Student: An arginine on a strand, with a tyrosine next in the chain, stands out at this site on GlcNAc-PI de-N-acetylase from Chloroflexota. The target's sequence is: MCYNIIMKWIFLSPHLDDVVYSCGGFIWDLTNAGQDVEVWTICGADPPPGSLSPFATSLHSDWGLAENAYQIRRAEDQSALGILGAKSRYLPFLDCIYRQSSGGQFFYDSEQAIFGGLDVSESGLIDDLTADLESDIHGDYRVVAPLGIGNHVDHELTRKAANRLSRSASYYADYPYAWESEGVETLNFMENSPEWNNELFQITENSLEKWFLAARTYQSQISTFWEDENELRTEIREFSNSLEGIKLWEAIEN

The starting binder is a nanobody: EVQLVESGGGLVQAGGSLRLSCAASGFTYRSAIFYWYRQAPGKEREWVAAIQGSSSMAYADSVKGRFTISRDNSKNTVYLQMNSLKPEDTAVYYCNVQLAYYLDELDNYWGQGTQVTVSS

This is the structural model for those sequences.
């Protein structure tokens, strides 16, 4: 039991949904215990008004969304965070699927590309994000960032920026990618590595229910990962049960 | 106070080049998105280009390959290099910066604009 100390938390979410999918139950437990929780979504900007890549167009179609896709996705996120009792903030980064080189070529125009790591020409975005986070985070916040499991470029960007902060960050496993075989192997490696510590936070039945209720608000995103809401509910429970809760990871510095 | 000041507009012959500048002040965010928009007489404002950081851009189809957006973080200044200019590029060009989104509205700011006139 907390000794009535109000802890302050900032969870970094690469996209609108990631931190809720990965940590929704834990976030509800924190806010239900009276802690101050903020979720900062990195890629919160609307796509530029121009033509989308064929890949981005296919994603908008899969989401059932049109030109105002991110407006709708932010509304879904605000509803989810409202259920969890967390505050929302949206940084103005473009989703990787909208980013172009100086010559007008899309950096990330396929599923393989978005999971292939950050383009070397975009390494300056890590510095930019790090600087903005340092300038915006005031006081004794615990910062929680994604591990980058699954190799999504925007998760990598977020993880690397968090790793450069002057304060130490904790890390969450990127669900649903952490549930896949390569993700499981990575987590097993970390469990046995002298370079990592973790802390396990148990999740109650109430937490699981709130987690599901928040996760389902991302109506545009469900079909990307699950057949329907019933599968979402089942898989969140299975994911939580397999870990006996939620783990936060911290790097051990030499 | 956030301020954006455009400069570099003028009169140029078709096929020529101009470089617009947008000097920003009143904030230090390196990840802000800067936009160029333009508005021709009697037409709605249209988006031209965007830059995220110093290496991530986006362009309207009508300007791809002719216009290049760039940013110098040390000067907090965004540029629009306009090559192979056409009479249909004639417009007032506006700089816009987007700093954050929240529940009810975008946190963004506009410059006063700079006139570009392309003669045939």

How does it sit?

Tutor: Every structure and effect here comes from a computer model, with nothing measured. Numbering runs sequentially along each chain, without an antibody scheme. The binder's CDR1 loop meets that arginine, Arg89, and the target's Asp128, Asp132 and Asp136. CDR2 lies along the target loop around Gln100, and CDR3 reaches its Arg74, Gln78 and Tyr90.

Student: Will the target be bound less tightly after Ala100Val + Leu103His in the binder's CDR3?

Tutor: No, about equally tightly, the model predicts. Valine only grazes the target's Arg89 and Tyr90, much as alanine grazes Tyr90, and histidine loosens leucine's packing on Gln78. The starting design remains the baseline.

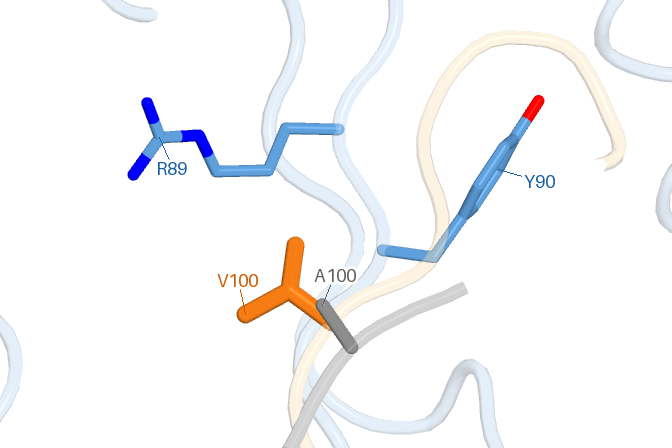
Ala100Val near the target's Arg89 and Tyr90, with the old side chain gray, the new one orange and target residues blue. These views use one predicted model apiece and draw its polar contacts as dashes; the text follows the consensus of the predictions, so the two can differ.

Student: What would you anticipate from Arg30Leu + Ser55Tyr?

Tutor: A decline in predicted binding. In CDR1, leucine still touches the target's Asp128 but cannot keep arginine's salt bridge to it. In CDR2, tyrosine settles against the target's Gly124. The lost charge pair is a plausible cause, though either edit could be responsible.

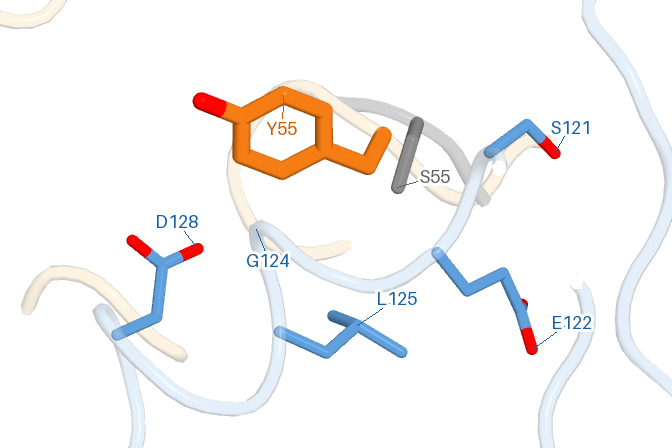
Ser55Tyr with the target's Glu122, Gly124 and Leu125.

Student: Will Ala100Gly + Tyr102Trp let the binder engage the target more strongly?

Tutor: Yes, more strongly, by prediction. Tyr102 hardly reaches the target's Gln78, whereas tryptophan lays its broad ring against Glu38 and Arg89. Glycine makes little contact but may let CDR3 settle, and the binder's Tyr101 gains a hydrogen bond to the target's Arg74. The edits share the credit and enter the baseline.

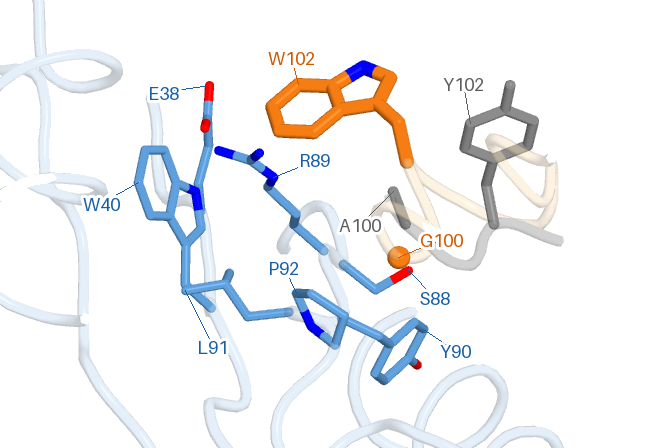
Tyr102Trp + Ala100Gly with the target's Glu38, Arg89 and Tyr90.

Student: Tell me whether Gly53Arg, in CDR2, leaves binding better or worse than the baseline.

Tutor: Far worse, in the model. Glycine scarcely meets the target's Asp128, and arginine forms a salt bridge with it. But the binder's Tyr29 stops packing on Asp136, and hydrogen bonds to the target's Gln100 and Gln78 disappear. I infer that making room for a large side chain disturbs the wider fit.

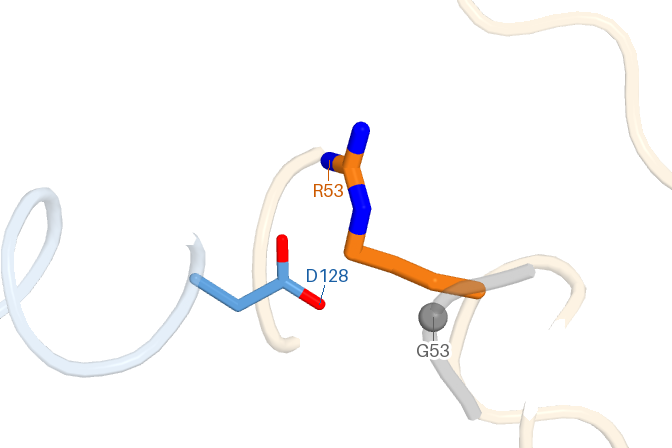
Gly53Arg beside the target's Asp128.

Student: Will the target be held less tightly after Gly100Lys?

Tutor: Yes, the predicted hold is weaker. Where glycine makes only faint contact, lysine pairs with the target's Asp136 but brings its positive charge close to Arg89. The binder's Tyr29 also loses its hydrogen bond to Arg89. Repulsion and crowding probably outweigh the new salt bridge.

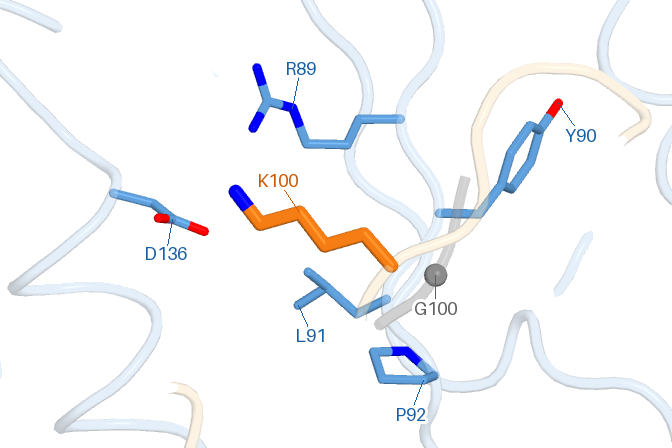
Gly100Lys with the target's Arg89 and Asp136.

Student: If you tried Ser55Thr + Tyr101Phe, what would you expect?

Tutor: A decline in computed binding. Threonine stays as loosely engaged as serine. Phenylalanine keeps the packing on the target's Arg74 and Tyr90 and the backbone bond to Tyr90, but loses the hydrogen bond to Arg74. The missing hydroxyl may matter, although CDR2 contacts shift too.

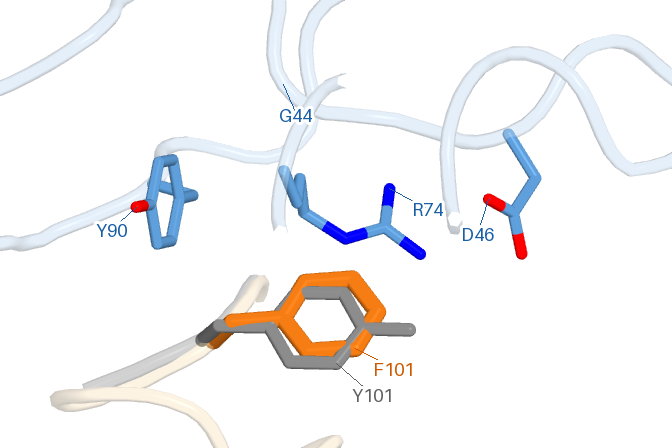
Tyr101Phe with the target's Asp46, Arg74 and Tyr90.

Student: Will Ile33Val + Tyr35Phe, in CDR1, strengthen the engagement?

Tutor: No, it is predicted to be much weaker. Valine still rests on the target's Pro92 and Leu94, and phenylalanine trades tyrosine's faint contact with Asp46 for packing on Pro48. Those contacts hardly explain the drop. Farther off, the binder's Leu103 loses backbone bonds to Gln78 and Ser88, suggesting that small trims here shift the fit.

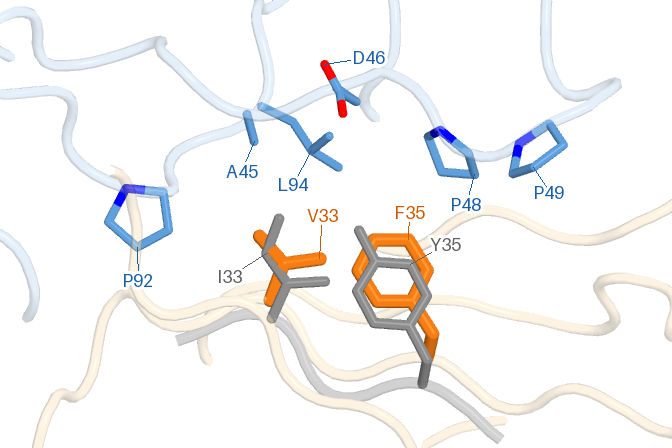
Ile33Val + Tyr35Phe with the target's Asp46, Pro48, Pro92 and Leu94.

Student: Does Ser56Thr, in CDR2, leave binding better or worse?

Tutor: Better, the model says. Serine's hydrogen bond to the backbone of the target's Gln100 gives way to threonine packing on Arg99, while the binder's Tyr35 gains contact with Pro48. The added methyl may make a snugger fit. This edit joins the baseline.

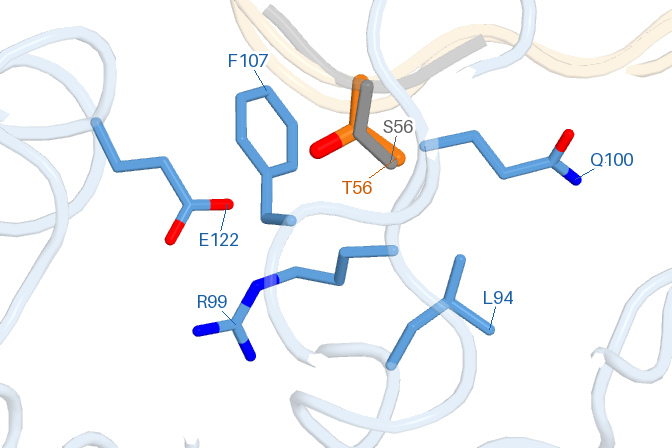
Ser56Thr with the target's Arg99 and Gln100.

Student: Will binding be less tight after Tyr29Phe + Tyr35Asn?

Tutor: Yes, far less tight, as modelled. Phenylalanine still lies against the target's Asp132 and Asp136 and adds Pro92, but without a hydroxyl it loses the hydrogen bonds to Arg89 and Asp136. The shorter asparagine gives up Pro48 and finds no lasting partner. Either loss could contribute.

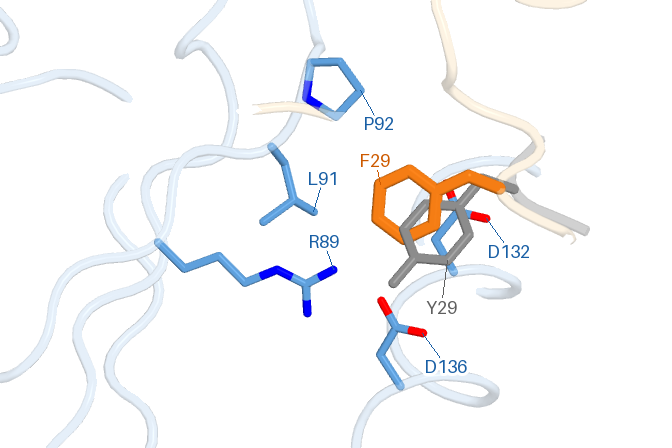
Tyr29Phe with the target's Arg89, Pro92, Asp132 and Asp136.

Student: What outcome would you anticipate for Ala32Leu + Gly53Phe?

Tutor: A steep predicted decline. The original small residues only brush the target's Pro92 and Asp128, respectively. With both enlarged, the model cannot place the binder reliably, so there are no new contacts to interpret. Crowding is a reasonable guess.

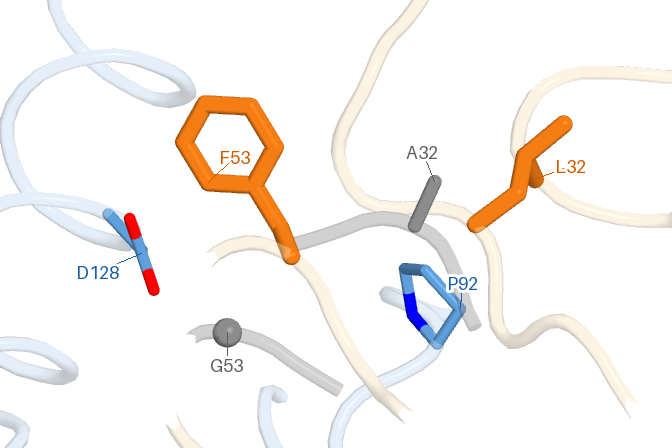
Gly53Phe + Ala32Leu with the target's Pro92 and Asp128.

Student: Will Tyr29Phe + Ser55Thr let the binder grip more strongly?

Tutor: No, much less strongly, according to the prediction. This time phenylalanine keeps no stable contact with the target. Threonine exchanges serine's packing on Glu122 for a backbone bond with the target's Ser102. Both pairs containing Tyr29Phe fare badly, which points toward the hydroxyl without isolating it.

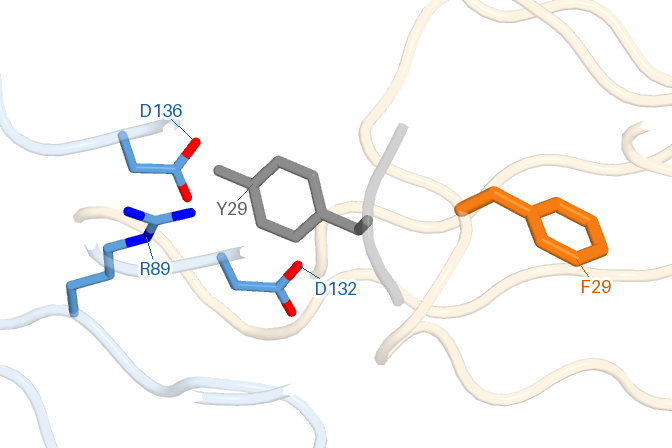
Tyr29Phe with the target's Arg89, Asp132 and Asp136.

Student: Is binding better or worse with Gly53Leu + Tyr101Phe?

Tutor: Far worse, as computed. Leucine adds packing on the target's Phe93, Leu125 and Asp128, but phenylalanine leaves Arg74 and Tyr90 for Trp40, Leu91, Asp132 and Asp136. The binder also loses its packing on Pro48. Since Phe101 stays in place in the earlier pair, I suspect that bulk at position 53 drives this rearrangement.

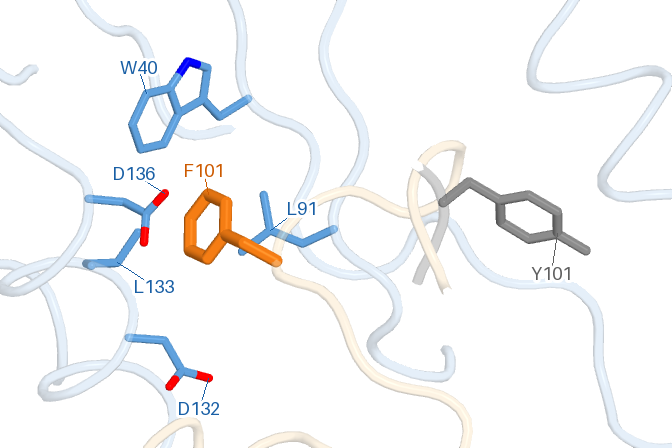
Tyr101Phe, with the old binder laid onto the new pose, near the target's Trp40, Leu91, Asp132 and Asp136.

Student: Will the target be bound less tightly after Thr56Tyr + Ala58His, in CDR2?

Tutor: Yes, less tightly, the model predicts. Tyrosine keeps the target's Arg99, reaches Phe107 and Leu125, and hydrogen-bonds to Glu122. Histidine keeps alanine's contact with Pro48 and bonds to Gln100. Yet the binder's Tyr35, Trp47 and Ala50 all come off Pro48, so the larger side chains may prop that surface away.

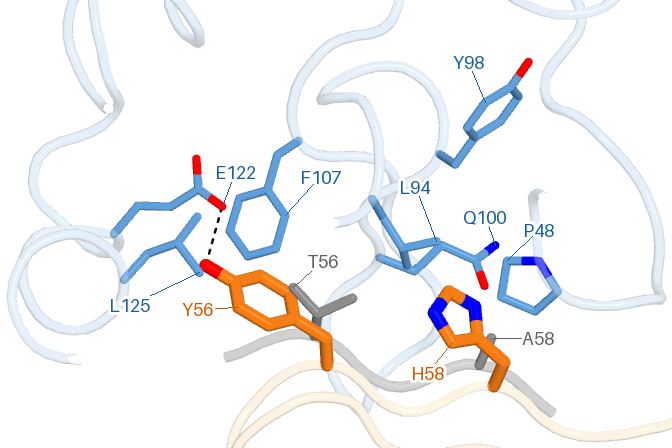
Thr56Tyr + Ala58His with the target's Pro48, Gln100, Phe107 and Glu122.

Student: What would you expect from Ala58Ser + Asp104Asn?

Tutor: An improvement in predicted binding. Serine eases off the target's Pro48. In CDR3, aspartate's contacts with Gln78 give way to asparagine's hydrogen bonds with Arg74 and the backbone of Gln71. The amide can donate a hydrogen bond as well as accept one, which may suit this helix. The binder's Tyr101 also switches its hydrogen bond from Arg74 to Asp46. Neither edit is isolated, and both are kept.

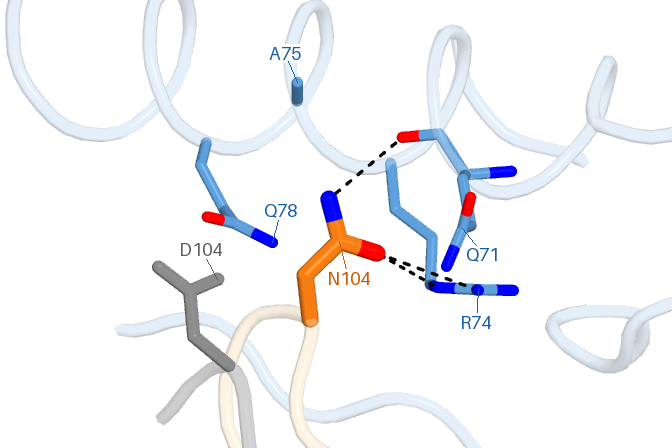
Asp104Asn with the target's Gln71, Arg74 and Gln78.

Student: Which design comes out best?

Tutor: The one carrying Ser56Thr + Ala58Ser + Ala100Gly + Tyr102Trp + Asp104Asn. It is predicted to bind far better than the start, with a confidently modelled interface. Its sequence is: EVQLVESGGGLVQAGGSLRLSCAASGFTYRSAIFYWYRQAPGKEREWVAAIQGSSTMSYADSVKGRFTISRDNSKNTVYLQMNSLKPEDTAVYYCNVQLGYWLNELDNYWGQGTQVTVSS

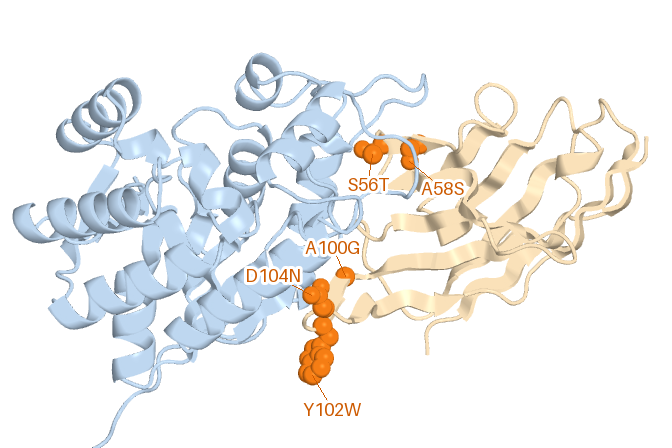
The final complex, with the target pale blue, the binder pale orange and side chains that differ from the start as orange spheres.

Student: So what does this target want from a binder?

Tutor: The predictions favor a CDR1 with Tyr29 bridging the target's Arg89 and Asp136, Arg30 pairing with Asp128, and Ser31 bonding to Asp132. They favor keeping the binder's Ile33 against Pro92 and Leu94, and its Tyr35 against Pro48. CDR2 does best with glycine at 53, threonine at 56 and a small residue at 58. In CDR3, they favor Tyr101 on the target's Tyr90 and Arg74, with glycine at 100 and a neutral amide at 104, though those two come from paired edits. Trp102 accompanies a gain but is not among the final design's main contacts.

Avoid bulk at binder position 53 and lysine at 100, and be wary of removing the hydroxyls at 29, 35 and 101. In these models, a new salt bridge or extra packing does not pay when the surrounding contacts come apart.